# A nanobody against a Planctomycetota thioredoxin family protein

A tryptophan on a beta strand is the landmark of this site, which also spans nearby helices bearing aromatic and charged side chains. The target is a thioredoxin family protein from Planctomycetota, and the binder is a 113-residue nanobody. Every structure and binding call here comes from computation, not experiment.

Target sequence: MIGWTASLIIQVAFLSSFNSSYQKAFDQAEKEGKPLLVLVGADWCPGCRTMKDEKIPELERDGGLEQVVFATVNTDEKPELSKRLLRGNSIPQLVLFVHNGESWRRFQLTGVHEPGSIRQFIRKQVARARAGSDESSESDDGT

Starting binder: DVQLQASGGGSVQAGGSLRLSCVASQNISSINAWGWYRQVPGSQRERVALILMNILFYAGSVEGRFTISRDNAKNSIYLQMNNLKPEDSAVYYCRAEGSGSYWGQGTQVTVSS

Modelled complex:
Amino acid sequence: MIGWTASLIIQVAFLSSFNSSYQKAFDQAEKEGKPLLVLVGADWCPGCRTMKDEKIPELERDGGLEQVVFATVNTDEKPELSKRLLRGNSIPQLVLFVHNGESWRRFQLTGVHEPGSIRQFIRKQVARARAGSDESSESDDGT
Amino acid sequence: DVQLQASGGGSVQAGGSLRLSCVASQNISSINAWGWYRQVPGSQRERVALILMNILFYAGSVEGRFTISRDNAKNSIYLQMNNLKPEDSAVYYCRAEGSGSYWGQGTQVTVSS
Repeated sequence: MIGWTASLIIQVAFLSSFNSSYQKAFDQAEKEGKPLLVLVGADWCPGCRTMKDEKIPELERDGGLEQVVFATVNTDEKPELSKRLLRGNSIPQLVLFVHNGESWRRFQLTGVHEPGSIRQFIRKQVARARAGSDESSESDDGT
Repeated sequence: DVQLQASGGGSVQAGGSLRLSCVASQNISSINAWGWYRQVPGSQRERVALILMNILFYAGSVEGRFTISRDNAKNSIYLQMNNLKPEDSAVYYCRAEGSGSYWGQGTQVTVSS
């Protein structure tokens, strides 16, 4: 006997923005004590696709993302978040958030960049954020 | 030194709303991160919402229900809490980070079913 009186599967549509990838990435970055790196772009944007599909994956394979938590933000899917993340109207942009033990710092890199340049950007800005936290007491001893 | 004064807690039935306020004692232009945290007895304090250099972050459990905002003219930040649930019951703290890290005293939020 076919007992296929179809079970009514009630799907509840969630109206709120379900945990966006950048929100989860921020929570992870805070938990692990790592910087957060965000790529802001759009699917129609050729440079954004180059960053997302070629340069960032190459950087990841080379170990260049090991010290960060990485997320993407799509400007068409999240326009209000994107407006707050972008400086100016250009895409793609990389946004780096670093907590230096006292406060958060934010840094920006606009355009398409090679993996080596992105790695240097990350290393330089993390070092700058840390130096800012120690600046008031750094000159006590060695000079 | 910045001192933070949090207020607006209280008791409400599930589905209700509350608005928390946090007033700073001084000009807050040098503060680049503002947040609301909550703590249930016996648990660690958890971040609920953050304004980081105009970027808004929310805990997943409150996204879509809570809104953090800032009024620089009043040296204040707010947390609008809508559609409250019993699991939102906690002591809520505001925090400011900039040239230092500052905490307000807690304000109790109690949501009854």

Numbering runs sequentially along each chain, not by an antibody scheme. In the starting model, which is the first working design, CDR2 lies across that tryptophan, W104, and target F26, F97 and R84.

## CDR3 and the end of CDR2

Relative to the working design, S to V at position 101 makes an equivalent predicted binder. This CDR3 serine has no steady target contact, and the mutant cannot be placed reliably, so valine's role is unknown. Serine stays.

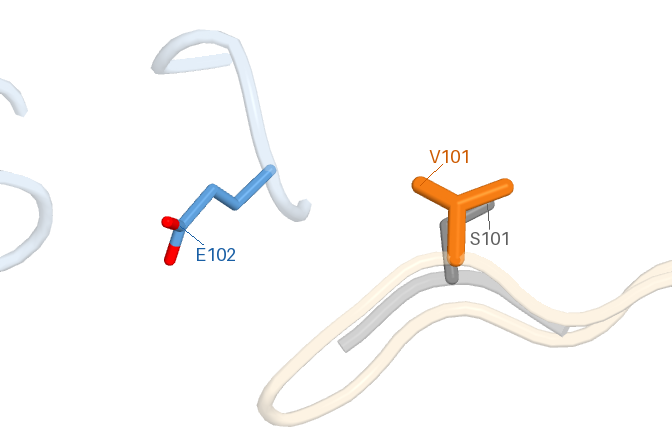
S to V at position 101, laid onto the earlier pose near target E102, with the old side chain gray, the new one orange and target residues blue. In every panel, a dashed line is a polar contact in that particular model; only those that persist from model to model count as bonds in the text.

Carrying Y to R at position 58 and G to L at position 100, the binder forms a weaker predicted interaction. Beforehand, the backbone of CDR2's Y58 hydrogen-bonds to target Q23, and CDR3's G100 grazes target E102. The mutant's pose is uncertain, and neither mutation can be blamed alone. Both are dropped.

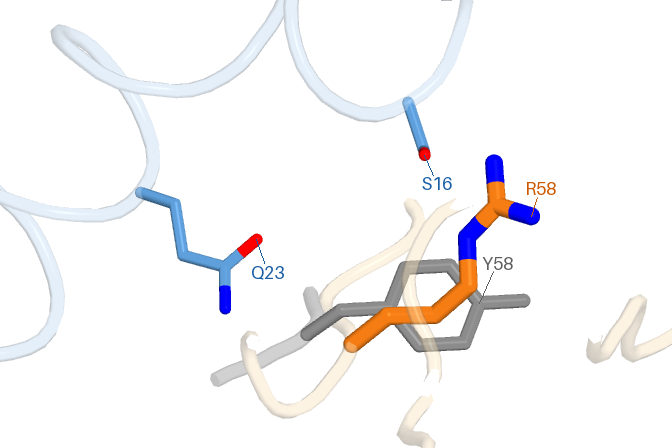
Y to R at position 58, with target S16 and Q23.

## Around the target's tryptophan

The variant with M to Q at position 53 keeps its predicted affinity. In CDR2, methionine rests against target W104, R105 and R106, whereas glutamine only brushes R106. Binder E97 also trades a hydrogen bond to target H99 for packing against S103. Methionine's broad contact seems dispensable, but the working design is unchanged.

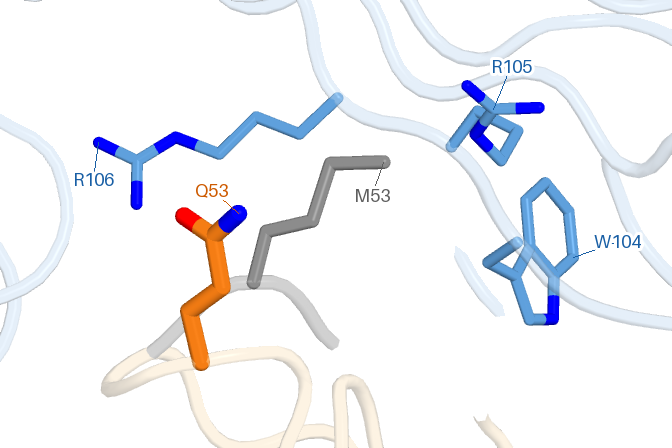
M to Q at position 53, with target W104, R105 and R106.

The mutant with G to T at position 98 is expected to bind about as strongly. Both residues hydrogen-bond to target S103 through the CDR3 backbone, which plausibly explains why adding a side chain matters little. Glycine is retained.

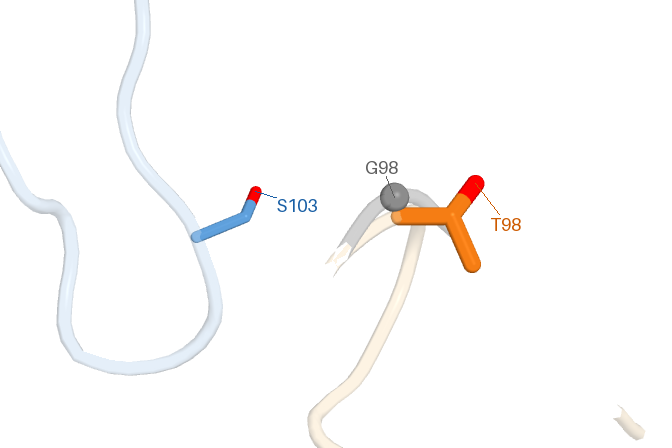
G to T at position 98, with target S103.

What L to A at position 52 does to modelled binding is weaken it. This CDR2 leucine nestles against three target rings, F26, F97 and W104. Alanine is probably too short to reach across them, though the mutant yields no dependable pose to confirm this. Leucine stays.

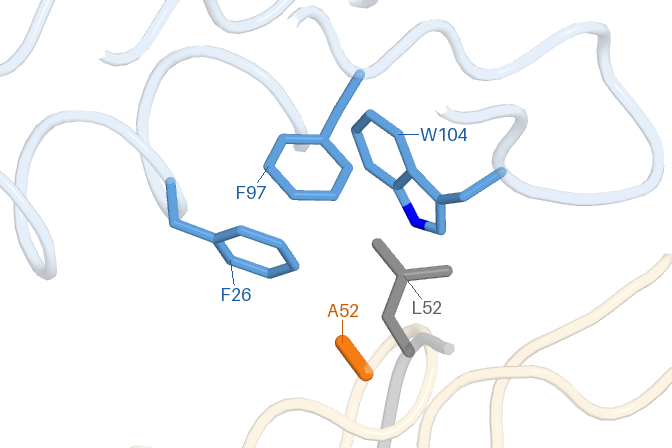
L to A at position 52, with target F26, F97 and W104.

## Across the target's helices and strands

Today's mutant is L to M at position 56. Predicted call: enhances binding. Both CDR2 side chains lie against target R84, but M56 adds a backbone hydrogen bond to target Q23, and binder E97 gains packing against target S103. The flexible, unbranched methionine may let the backbone settle better. M56 joins the working design.

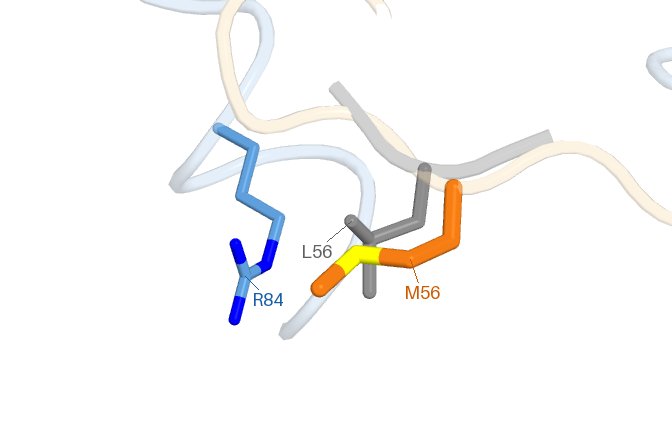
L to M at position 56, with target R84.

Relative to the working design, F to D at position 57 together with E to L at position 97 makes a far better predicted binder. Binder F57 leans on target Y22 and F26. Aspartate keeps Y22, reaches L81, forms a salt bridge with K78 and bonds to Q23 through its backbone. In CDR3, L97 exchanges glutamate's contacts with target H99 and S103 for packing against F26 and E30 and a backbone hydrogen bond to W104.

The pose shifts too, and binder R47 leaves target F26 and E30 for the backbone of Q23. A charge near lysine and a hydrophobe near phenylalanine both make chemical sense, but their shares cannot be separated here. Both carry forward.

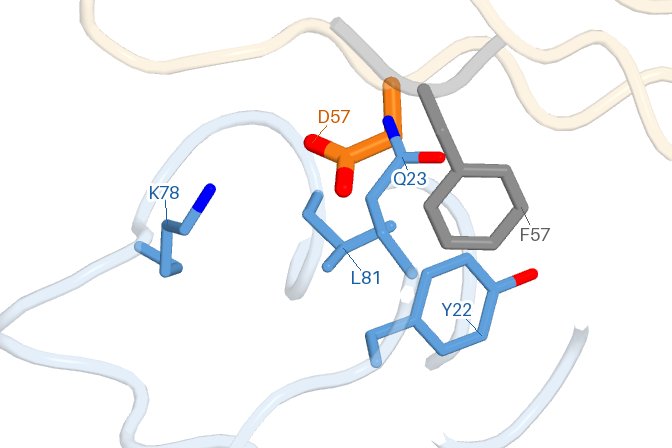
F to D at position 57, with the old binder laid onto the new pose beside target Y22, Q23, K78 and L81.

Carrying M to V at position 53, the binder forms a stronger computed interaction. Valine keeps methionine's packing against target F97 and W104 but releases R106, which gains a hydrogen bond with binder N54. The compact side chain may leave room for that polar contact. V53 is adopted.

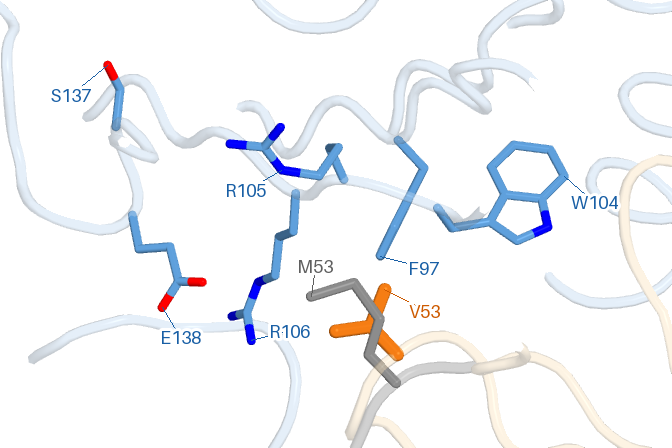
M to V at position 53, with target F97, W104, R105 and R106.

The variant with Y to R at position 58, now made alone, loses a great deal of predicted affinity. Tyrosine only skims target Q23, K78 and R84. Arginine bonds to Q23 through its backbone but brings a positive charge close to R84, so repulsion is a likely cause. Hydrogen bonds from binder N54 to target R106 and binder G98 to target E30 also disappear. Tyrosine stays.

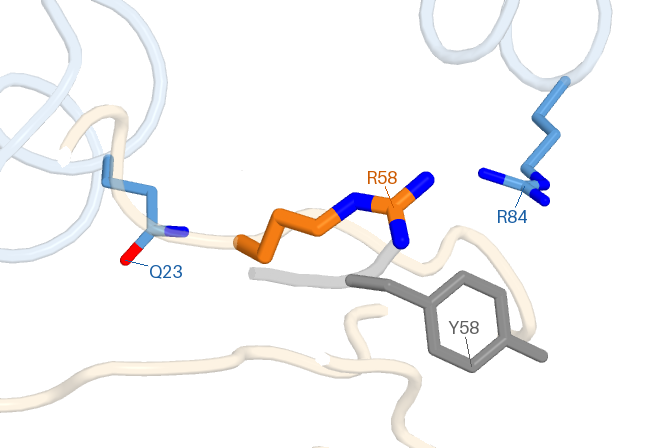
Y to R at position 58, with target Q23 and R84.

The mutant with D to Y at position 57 is expected to bind far less strongly. Tyrosine still meets target Y22, Q23 and L81, but lacks aspartate's salt bridge to K78 and hydrogen bond to Q23. Binder M56 also loses its backbone bond to target R84. Packing apparently cannot replace these polar contacts, and D57 remains.

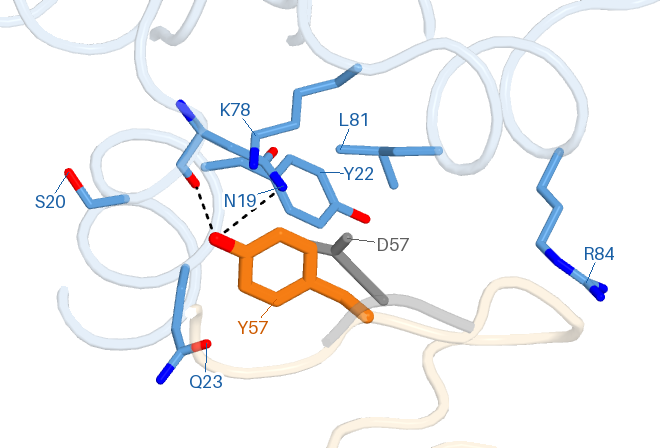
D to Y at position 57, with target Y22, Q23, K78 and L81.

## Beside target F26

What A to Y at position 33 does to predicted binding is strengthen it. This CDR1 alanine hardly reaches target F26 and W104, while tyrosine sits against F26, plausibly filling spare space with a ring. Binder L50 gives up F26, binder Y58 gains a backbone bond to target Q23, and binder G98 moves its backbone bond from target E30 to H99. Y33 enters the working design.

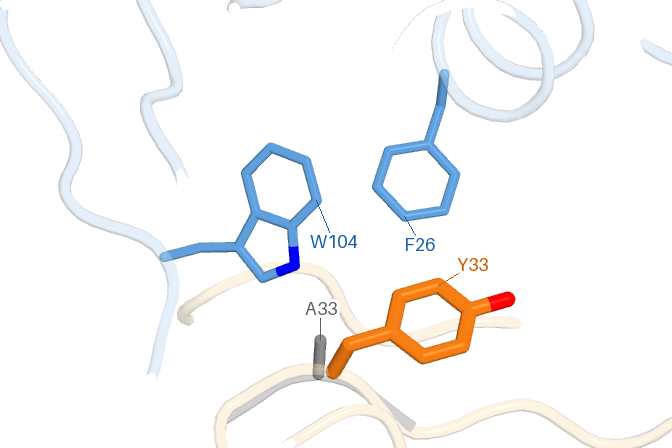
A to Y at position 33, with the old binder laid onto the new pose beside target F26 and W104.

Next is L to M at position 97. Predicted call: leaves binding about the same. Methionine preserves leucine's contacts with target F26 and E30 and adds W104, without evident benefit. Either nonaromatic hydrophobe seems to fit, and leucine stays.

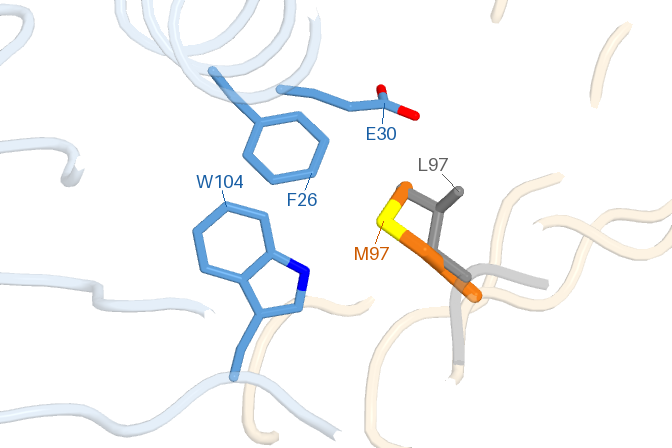
L to M at position 97, with target F26, E30 and W104.

## Near target Q23 and K78

Relative to the working design, D to E at position 57 with Y to T at position 58 makes a far poorer predicted binder. Glutamate retains target Q23 and L81 but loses Y22 and the K78 salt bridge. Threonine preserves the backbone bond to target Q23, while binder R47 loses a hydrogen bond there. The longer acid may misplace its charge, although removing the tyrosine ring could also matter. Neither mutation is kept.

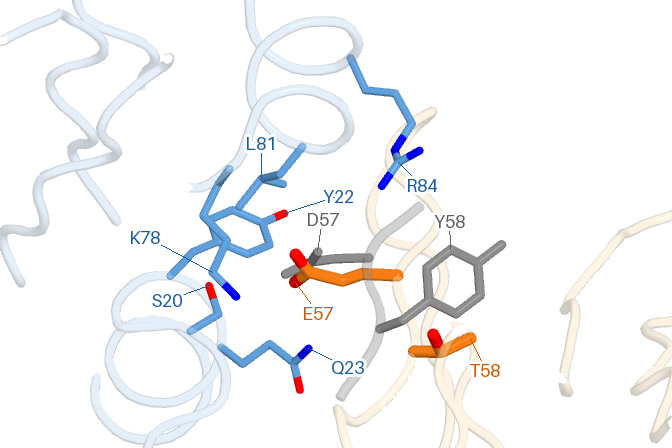
D to E at position 57 and Y to T at position 58, with target Y22, Q23, K78 and L81.

## The target's H99 to W104 stretch

Carrying N to F at position 32, the binder forms a much weaker modelled interaction. This CDR1 asparagine lies against target W104 and hydrogen-bonds to its backbone. A phenyl ring cannot make that bond, a possible cause that the mutant's unresolved pose leaves unconfirmed. Asparagine stays.

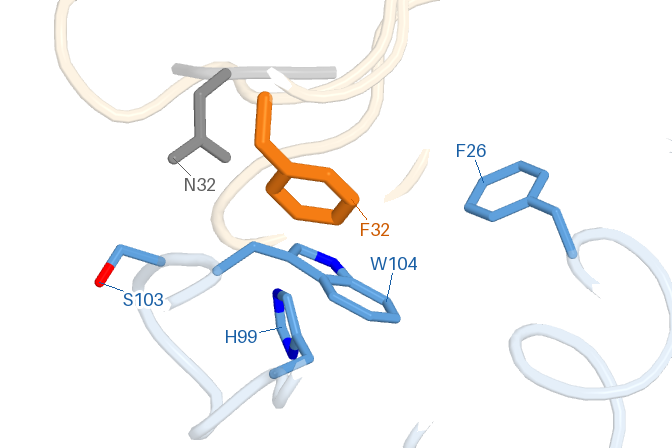
N to F at position 32, with target F26, H99, S103 and W104.

The variant with L to F at position 97 suffers a large loss of predicted affinity. The ring keeps leucine's contact with target E30 but leaves F26 for H99 and W104. Binder L50 loses target Q23, and binder D57 now bonds to it through backbone instead of side chain. The rigid bulk may disturb the wider fit. Leucine is retained.

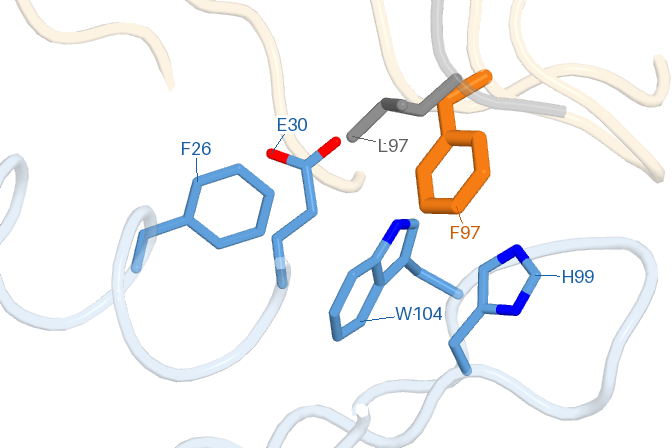
L to F at position 97, with target F26, E30, H99 and W104.

## The whole interface

The best design carries Y33, V53, M56, D57 and L97, and is predicted to bind far better than the start.

Final binder: DVQLQASGGGSVQAGGSLRLSCVASQNISSINYWGWYRQVPGSQRERVALILVNIMDYAGSVEGRFTISRDNAKNSIYLQMNNLKPEDSAVYYCRALGSGSYWGQGTQVTVSS

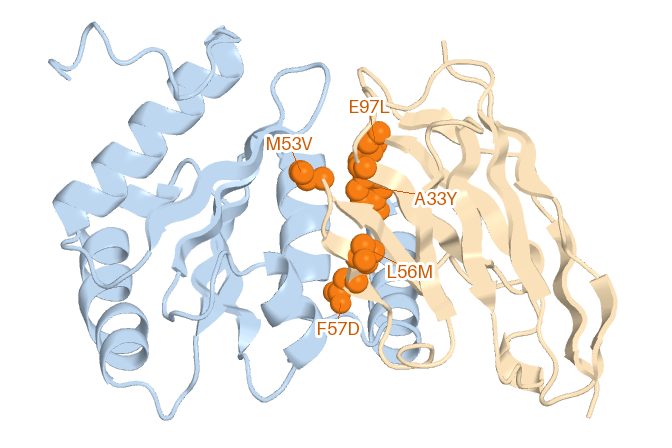
The final complex, with the target pale blue, the binder pale orange and side chains that differ from the start as orange spheres.

The predictions favor hydrophobic cover for target F26, F97 and W104: leucine at binder position 52, compact valine at 53, tyrosine at 33, and leucine or methionine at 97. Methionine at 56 suits the contact with target R84. Around this center they favor short polar side chains, with binder D57 reaching target K78 and Q23, and binder N32 bonding to the backbone of target W104.

They are indifferent to threonine at 98 and valine at 101. They disfavor alanine at 52, phenylalanine at 32 or 97, a positive charge at 58 beside target R84, and changes at 57 that give up the salt bridge to target K78.